The starting design is a 115-residue nanobody that sits with its N-terminus, CDR1 and CDR3 against an Immunity protein 63 domain-containing protein from Verrucomicrobiota.

Target sequence: MDLYHTTDMDGVSELNPDEARMEQLIAQLDMPHFEEADHPDLSLVHDPSGWTLTLYPSGIVTYENLEDEDDQPRFMTGILRAKALQLWKSLARGDIEGLNGLPWLRDEV

Starting design: QLQLVESGGGLVQAGGSMRLSCAASRNIKWWALGWHRQAPGKQRELVAKIDGDDTEYADSVKGRFTISRDNTKNTVYLQMNSLKVEDTAVYYCAAIREILNILYWGQGTQVTVSS

Predicted starting complex, target first:
Amino acid sequence: MDLYHTTDMDGVSELNPDEARMEQLIAQLDMPHFEEADHPDLSLVHDPSGWTLTLYPSGIVTYENLEDEDDQPRFMTGILRAKALQLWKSLARGDIEGLNGLPWLRDEV
Amino acid sequence: QLQLVESGGGLVQAGGSMRLSCAASRNIKWWALGWHRQAPGKQRELVAKIDGDDTEYADSVKGRFTISRDNTKNTVYLQMNSLKVEDTAVYYCAAIREILNILYWGQGTQVTVSS
Repeated sequence: MDLYHTTDMDGVSELNPDEARMEQLIAQLDMPHFEEADHPDLSLVHDPSGWTLTLYPSGIVTYENLEDEDDQPRFMTGILRAKALQLWKSLARGDIEGLNGLPWLRDEV
Repeated sequence: QLQLVESGGGLVQAGGSMRLSCAASRNIKWWALGWHRQAPGKQRELVAKIDGDDTEYADSVKGRFTISRDNTKNTVYLQMNSLKVEDTAVYYCAAIREILNILYWGQGTQVTVSS
């Protein structure tokens, strides 16, 4: 089982949260989360690879490798919470090839 | 998550200079960076923005303020010269992803210009 960690909107990290806990974290995107918060996002990092999925309340998901500064971050829009959970589960189990094959966007319009 | 921490603010006399710094917790290469300010009772306004090689300034600060960045230090700067009392405000660092309309804020640093 590979190491992975999540970071919530308050900057609190957890090591290897299970699926039920991931779902609880993702539900935070629909809560009032504004007092003192500077980071309206949740992230999961696959520690062996550095690949990271970040979820936003708007339904934007970004996908980037924190260990490769020259690789432009990718994104998708309109991602519902259930799909966001499936993406996080895929990254948690290290399915980088599967994730890389999704229809990510990179360029500014 | 991208965290931003401002420093360098304080008290300065009109006509003086001050440099603000903003340290980012990770790589800022793919981000546009900006400084905003908010005076008491006013809305937060853009002061300066840097996006790649492009810079943009509020009319009220053109020729007096200079934004710059050092991606190797994950830091953005605001050099403020010829300061005026009306420049008094809390200055916030911002990181912006244009295509996603995402904006991260620092906690702000107070700049007070006395006459």

Structures and outcomes alike are computed, not measured, so every statement about binding is a prediction from a modelled interface. Numbering is sequential along each chain rather than by an antibody scheme.

The binder's Q1 and Q3 rest against target H39, and Q1 hydrogen-bonds to the backbone of target D8 and D41. In CDR1, R26 touches target L66, N27 meets target E69, and K29 forms a salt bridge with target D70. Binder W30 lies along the target loop from D70 to P73 and hydrogen-bonds to the backbone of target E69.

In CDR3, R97 leans on target P73, L100 covers the hydrophobic target pair I60 and F75, and I102 meets target Y56. Binder Y104 hydrogen-bonds to target D41 and Y56. Each mutant is compared with the working design, the best so far, which is initially this one.

The predicted consequence of W30G+W31F is much weaker binding. The mutant has no reliable placement on the target. Glycine removes the indole that lies along target D70 to P73, whereas binder W31 has no steady contact to lose, so position 30 is the likelier cause.

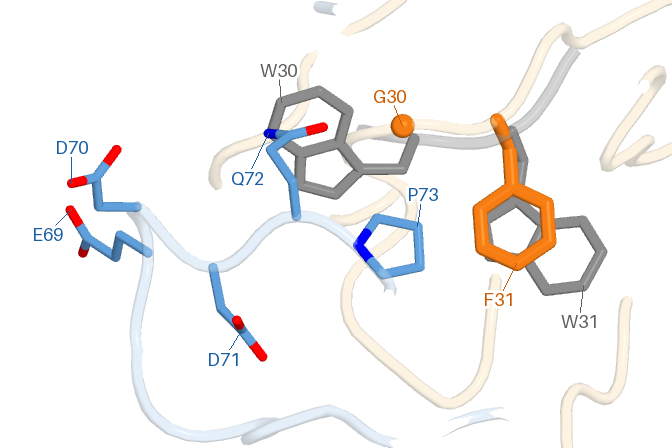
W30G+W31F beside target E69 to P73, with old side chains gray, new ones orange and target residues blue. Dashes in these pictures mark polar contacts in a single prediction; the discussion ignores those that don't recur across predictions.

The W30G+W31F+I99R mutant, set against the working design, is a weaker predicted binder. Binder I99 only grazes target D107 to V109, an acidic stretch that could suit arginine. The loss is smaller than without I99R, but the pose is again too uncertain to show why.

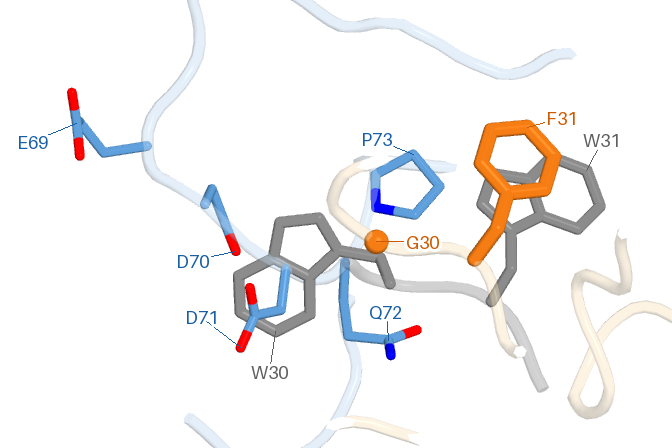
The W30G and W31F edits with target E69 to P73.

Here E98T+I99R keeps predicted binding about steady. Binder position 98 makes no lasting contact either way, while R99 settles against target D107 without forming a salt bridge. Binder Q1 loses its hydrogen bond to the backbone of target D41, so gain and loss may cancel. The starting design stays.

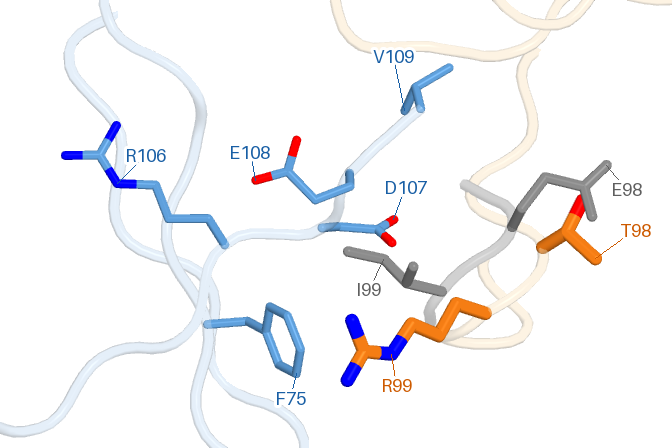
E98T+I99R with target F75 and R106 to V109.

G52R+R97Y results in stronger predicted binding and becomes the working design. Binder R52 just reaches target V109, where glycine had no steady contact, and Y97 trades arginine's packing on target P73 for light touches on Q72, P73 and D107. The clearer gains lie elsewhere: binder R26 forms a salt bridge with target E64, and W30 hydrogen-bonds to the backbone of target D71. The pair may therefore help indirectly, by seating CDR1 better.

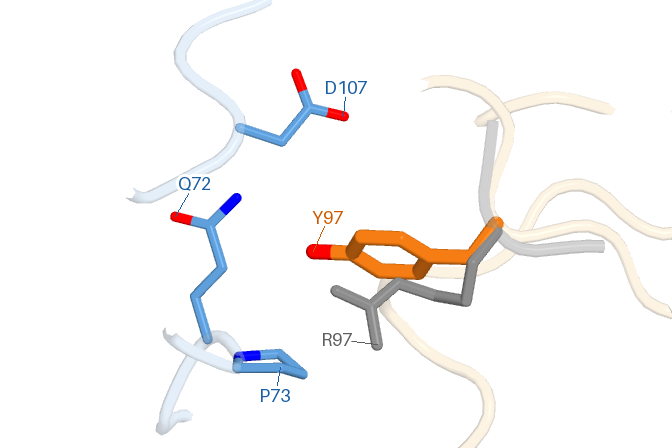
R97Y with target Q72, P73 and D107.

Set against this new working design, D51A+I99Q is predicted to bind more weakly. Binder position 51 stays out of steady contact, and Q99 keeps isoleucine's contact with target D107 while adding F75. Binder Y104 also gains a contact with target H39. These additions do not explain the loss.

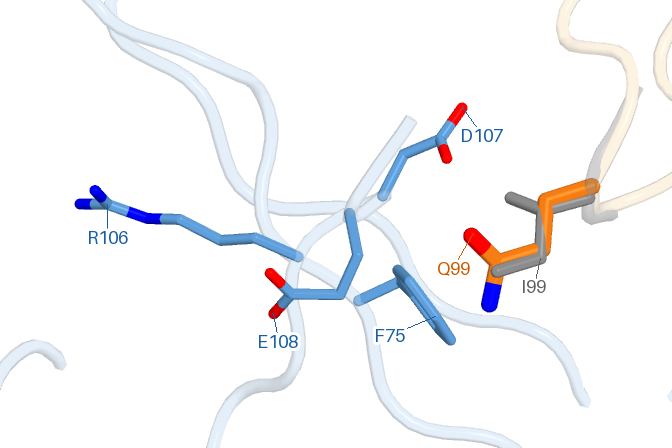
I99Q with target F75 and R106 to E108.

Here E98T+I99Q lowers predicted binding. Binder T98 is no more engaged than the glutamate was, and Q99 rests on target D107 as isoleucine did. Binder W30 loses its hydrogen bond to the backbone of target D71, suggesting that CDR3 edits can be felt in CDR1.

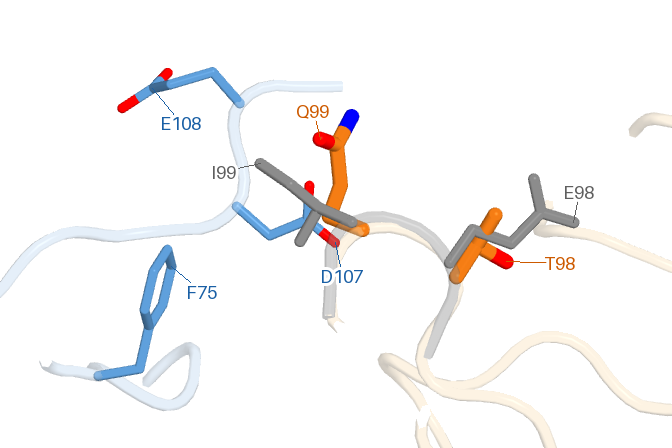
E98T+I99Q with target F75, D107 and E108.

The computed consequence of L100I+Y104I is weakened binding. Binder I100 still covers target I60 and F75. Binder I104, lacking tyrosine's hydroxyl, gives up the hydrogen bond to target Y56 and merely brushes H39 and D41. The salt bridge from binder R26 to target E64 also goes. The lost polar contacts are a plausible cause, though neither edit is tested alone.

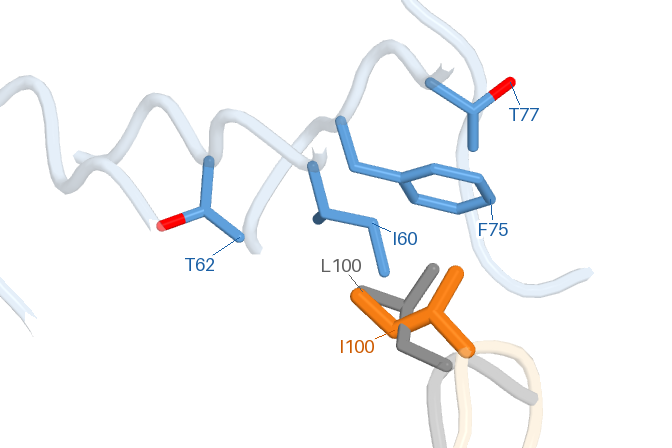
L100I with target I60, T62, F75 and T77.

The D51A+Y97R+I99R mutant is predicted to bind about as well as the working design, and is not kept. The pose shifts, binder R97 and R99 both form salt bridges with target D107 in place of simple contact, and binder A51 and W30 reach target V109. Charge pairing brings no net gain, perhaps because the arginines share one carboxylate and must shed water to do so.

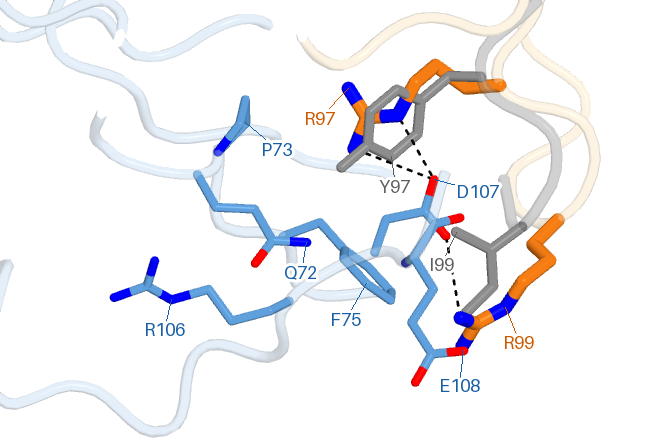
Y97R and I99R with target Q72, P73, F75 and R106 to E108.

Here Y97F+L103F+Y104W sharply lowers predicted binding, leaving no dependable pose. Beforehand, binder Y97 touches the target only lightly and L103 has no steady contact, while Y104 hydrogen-bonds to target Y56. Replacing that last tyrosine with a bulkier ring is the natural suspect, but the three effects cannot be separated.

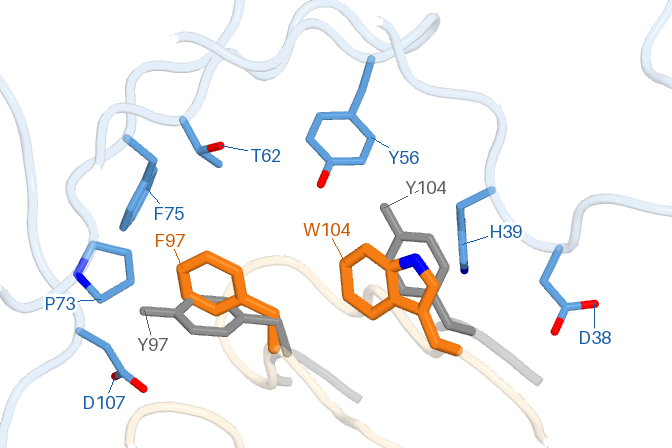
Y104W and Y97F with target residues including H39, Y56, P73 and D107.

N101D+L103Y results in essentially preserved binding in the prediction. Neither binder position engages the target steadily before or after, which probably explains why a new charge and a larger ring are tolerated. The working design is unchanged.

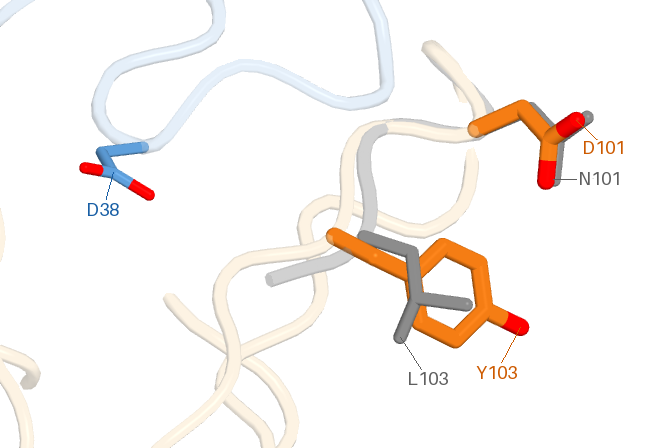
N101D+L103Y with target D38.

Compared with the working design, D51A+R52G+I99R is a weaker predicted binder. Binder A51 makes no steady contact, and G52 loses arginine's light touch on target V109. Binder R99 adds target F75 to the existing D107 contact but forms no salt bridge. Arginine at 52 may matter more than its faint contact suggests, although this mutant does not isolate it.

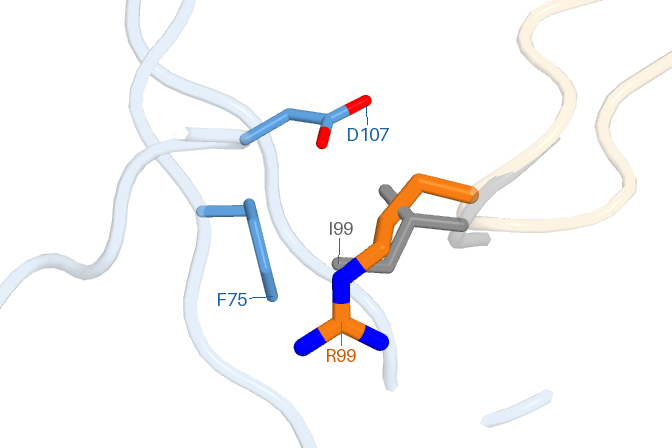
I99R with target F75 and D107.

Here R26W+N101D greatly lowers predicted binding, and the binder cannot be placed with confidence. N101D was tolerated alongside L103Y, which points to R26W. Tryptophan cannot replace arginine's salt bridge to target E64, and its rigid ring may fit poorly there.

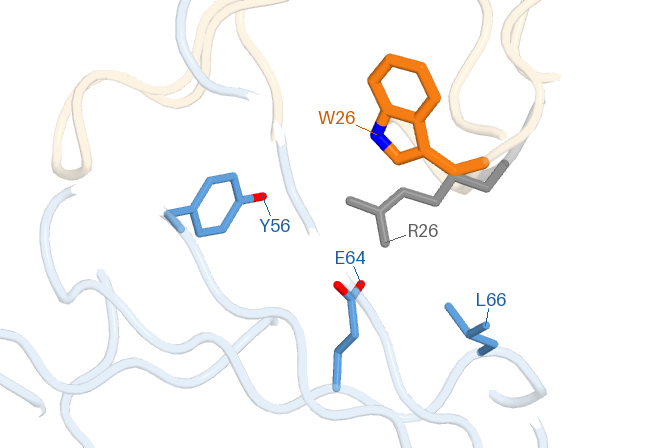
R26W, laid onto the earlier design's pose, with target Y56, E64 and L66.

The expected consequence of N27S+W30H+L100S is far weaker binding. No trustworthy pose emerges. In the working design, binder N27 holds target E69, W30 lies along target D71 to P73, and L100 covers target I60 and F75. All the replacements are smaller, so the mutant probably loses packing on both the loop and the hydrophobic patch.

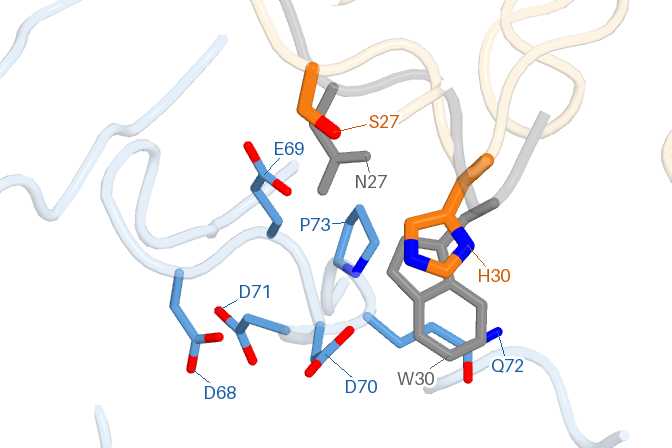
W30H and N27S with target D68 to P73.

The I99Y+N101L mutant is modelled as a weaker binder than the working design. Binder Y99 lies against target F75 instead of D107, and position 101, previously free, now skims target H39. Binder W30 loses its hydrogen bond to the backbone of target D71. The added hydrophobic surface apparently does not repay these losses.

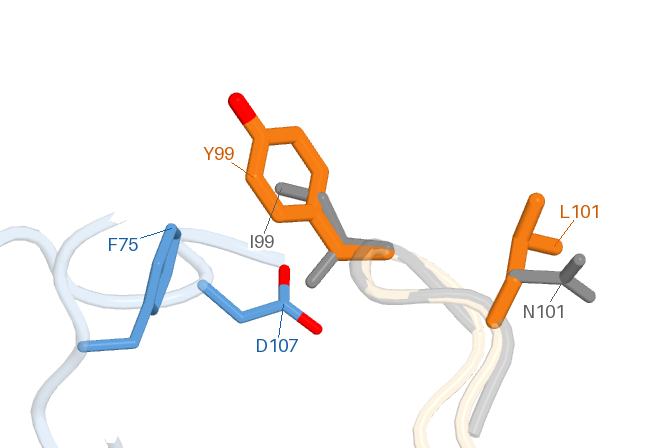
I99Y+N101L with target F75 and D107.

Here W30L+Y97F+N101Q lowers predicted binding steeply, with no reliable pose to inspect. Leucine is hydrophobic but lacks the broad face and ring NH that binder W30 offers the target loop. That reading fits the glycine and histidine mutants too, although Y97F has now appeared in two large losses and may contribute.

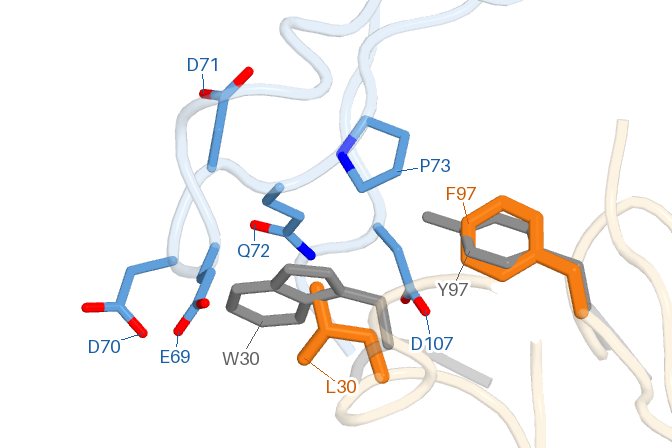
W30L and Y97F with target E69 to P73 and D107.

W31F+E98T+L103Y results in stronger predicted binding, and all three edits join the working design. None of these positions holds the target steadily before or after. The visible gain is that binder I102 now rests on target I60. The edits may adjust how CDR3 sits, but the contacts do not say which is responsible.

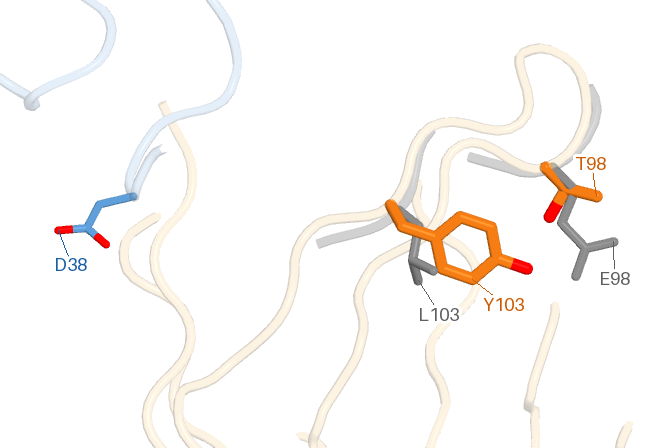
L103Y and E98T with target D38.

The D51A+I99Q mutant, set against the updated working design, is a stronger predicted binder and is carried forward. Binder A51 now grazes target V109. Where isoleucine lay against target F75 and D107, Q99 hydrogen-bonds through its backbone to D107 and also bonds to the backbone of target E108. Binder T98 adds its own backbone hydrogen bond to target D107.

This same pair lowered predicted binding earlier, as did E98T+I99Q. Its value thus depends on the surrounding sequence, perhaps because hydrogen bonds need a precisely positioned loop.

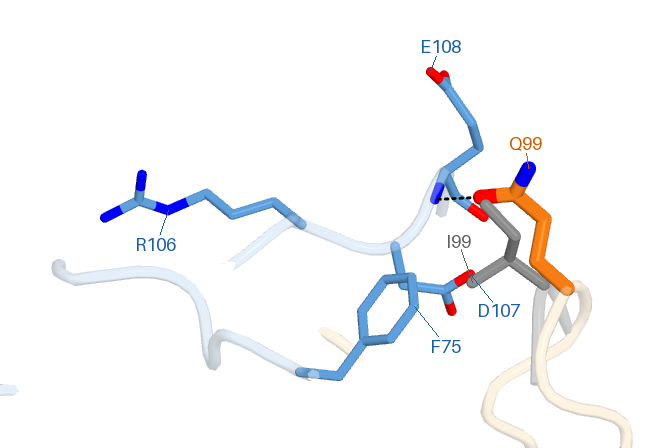
I99Q with target F75 and R106 to E108.

Here R52F+T98H lowers predicted binding and is not kept. Binder R52 by now sits against target V109, which F52 only brushes. Binder H98 retains the backbone hydrogen bond to target D107, and Y97 gains packing on target P73. Losing arginine's reach and charge near the acidic tail may be the cost, consistent with the mutant containing R52G, but histidine could also play a part.

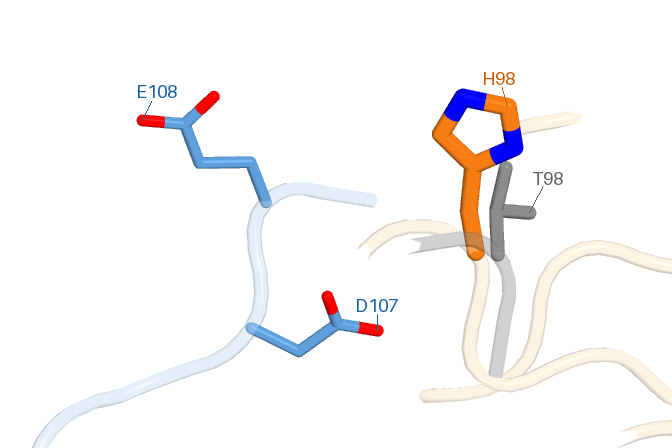
T98H with target D107 and E108.

The best design overall carries W31F+D51A+G52R+R97Y+E98T+I99Q+L103Y. It is predicted to bind far better than the start, and its modelled interface is moderately confident.

Final design: QLQLVESGGGLVQAGGSMRLSCAASRNIKWFALGWHRQAPGKQRELVAKIARDDTEYADSVKGRFTISRDNTKNTVYLQMNSLKVEDTAVYYCAAIYTQLNIYYWGQGTQVTVSS

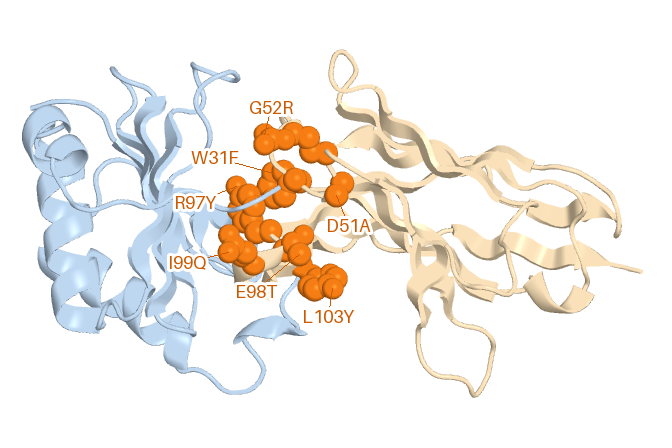
The whole final complex, with the target pale blue, the binder pale orange and side chains that differ from the start as orange spheres.

Against this target, the predictions favor a CDR1 with positive side chains at 26 and 29, paired with target E64 and D70, and tryptophan at 30 along the target's E69 to P73 loop. In CDR3 they favor aliphatic side chains at 100 and 102 over target Y56, I60 and F75, with tyrosine at 104 hydrogen-bonding to target D41 and Y56. Binder Q1 and Q3 supply polar contacts around target H39, though they, like K29 and I102, are never edited.

At the target's D107 to V109 tail, the favored arrangement is arginine at binder 52, glutamine at 99 and backbone hydrogen bonds from 98 and 99, with the glutamine appearing useful only alongside the other retained edits. The predictions argue against shrinking binder W30 or replacing R26, R52 or Y104, although each of those lessons comes from combined edits. They also give no reason to crowd target D107 with arginines simply because it is acidic.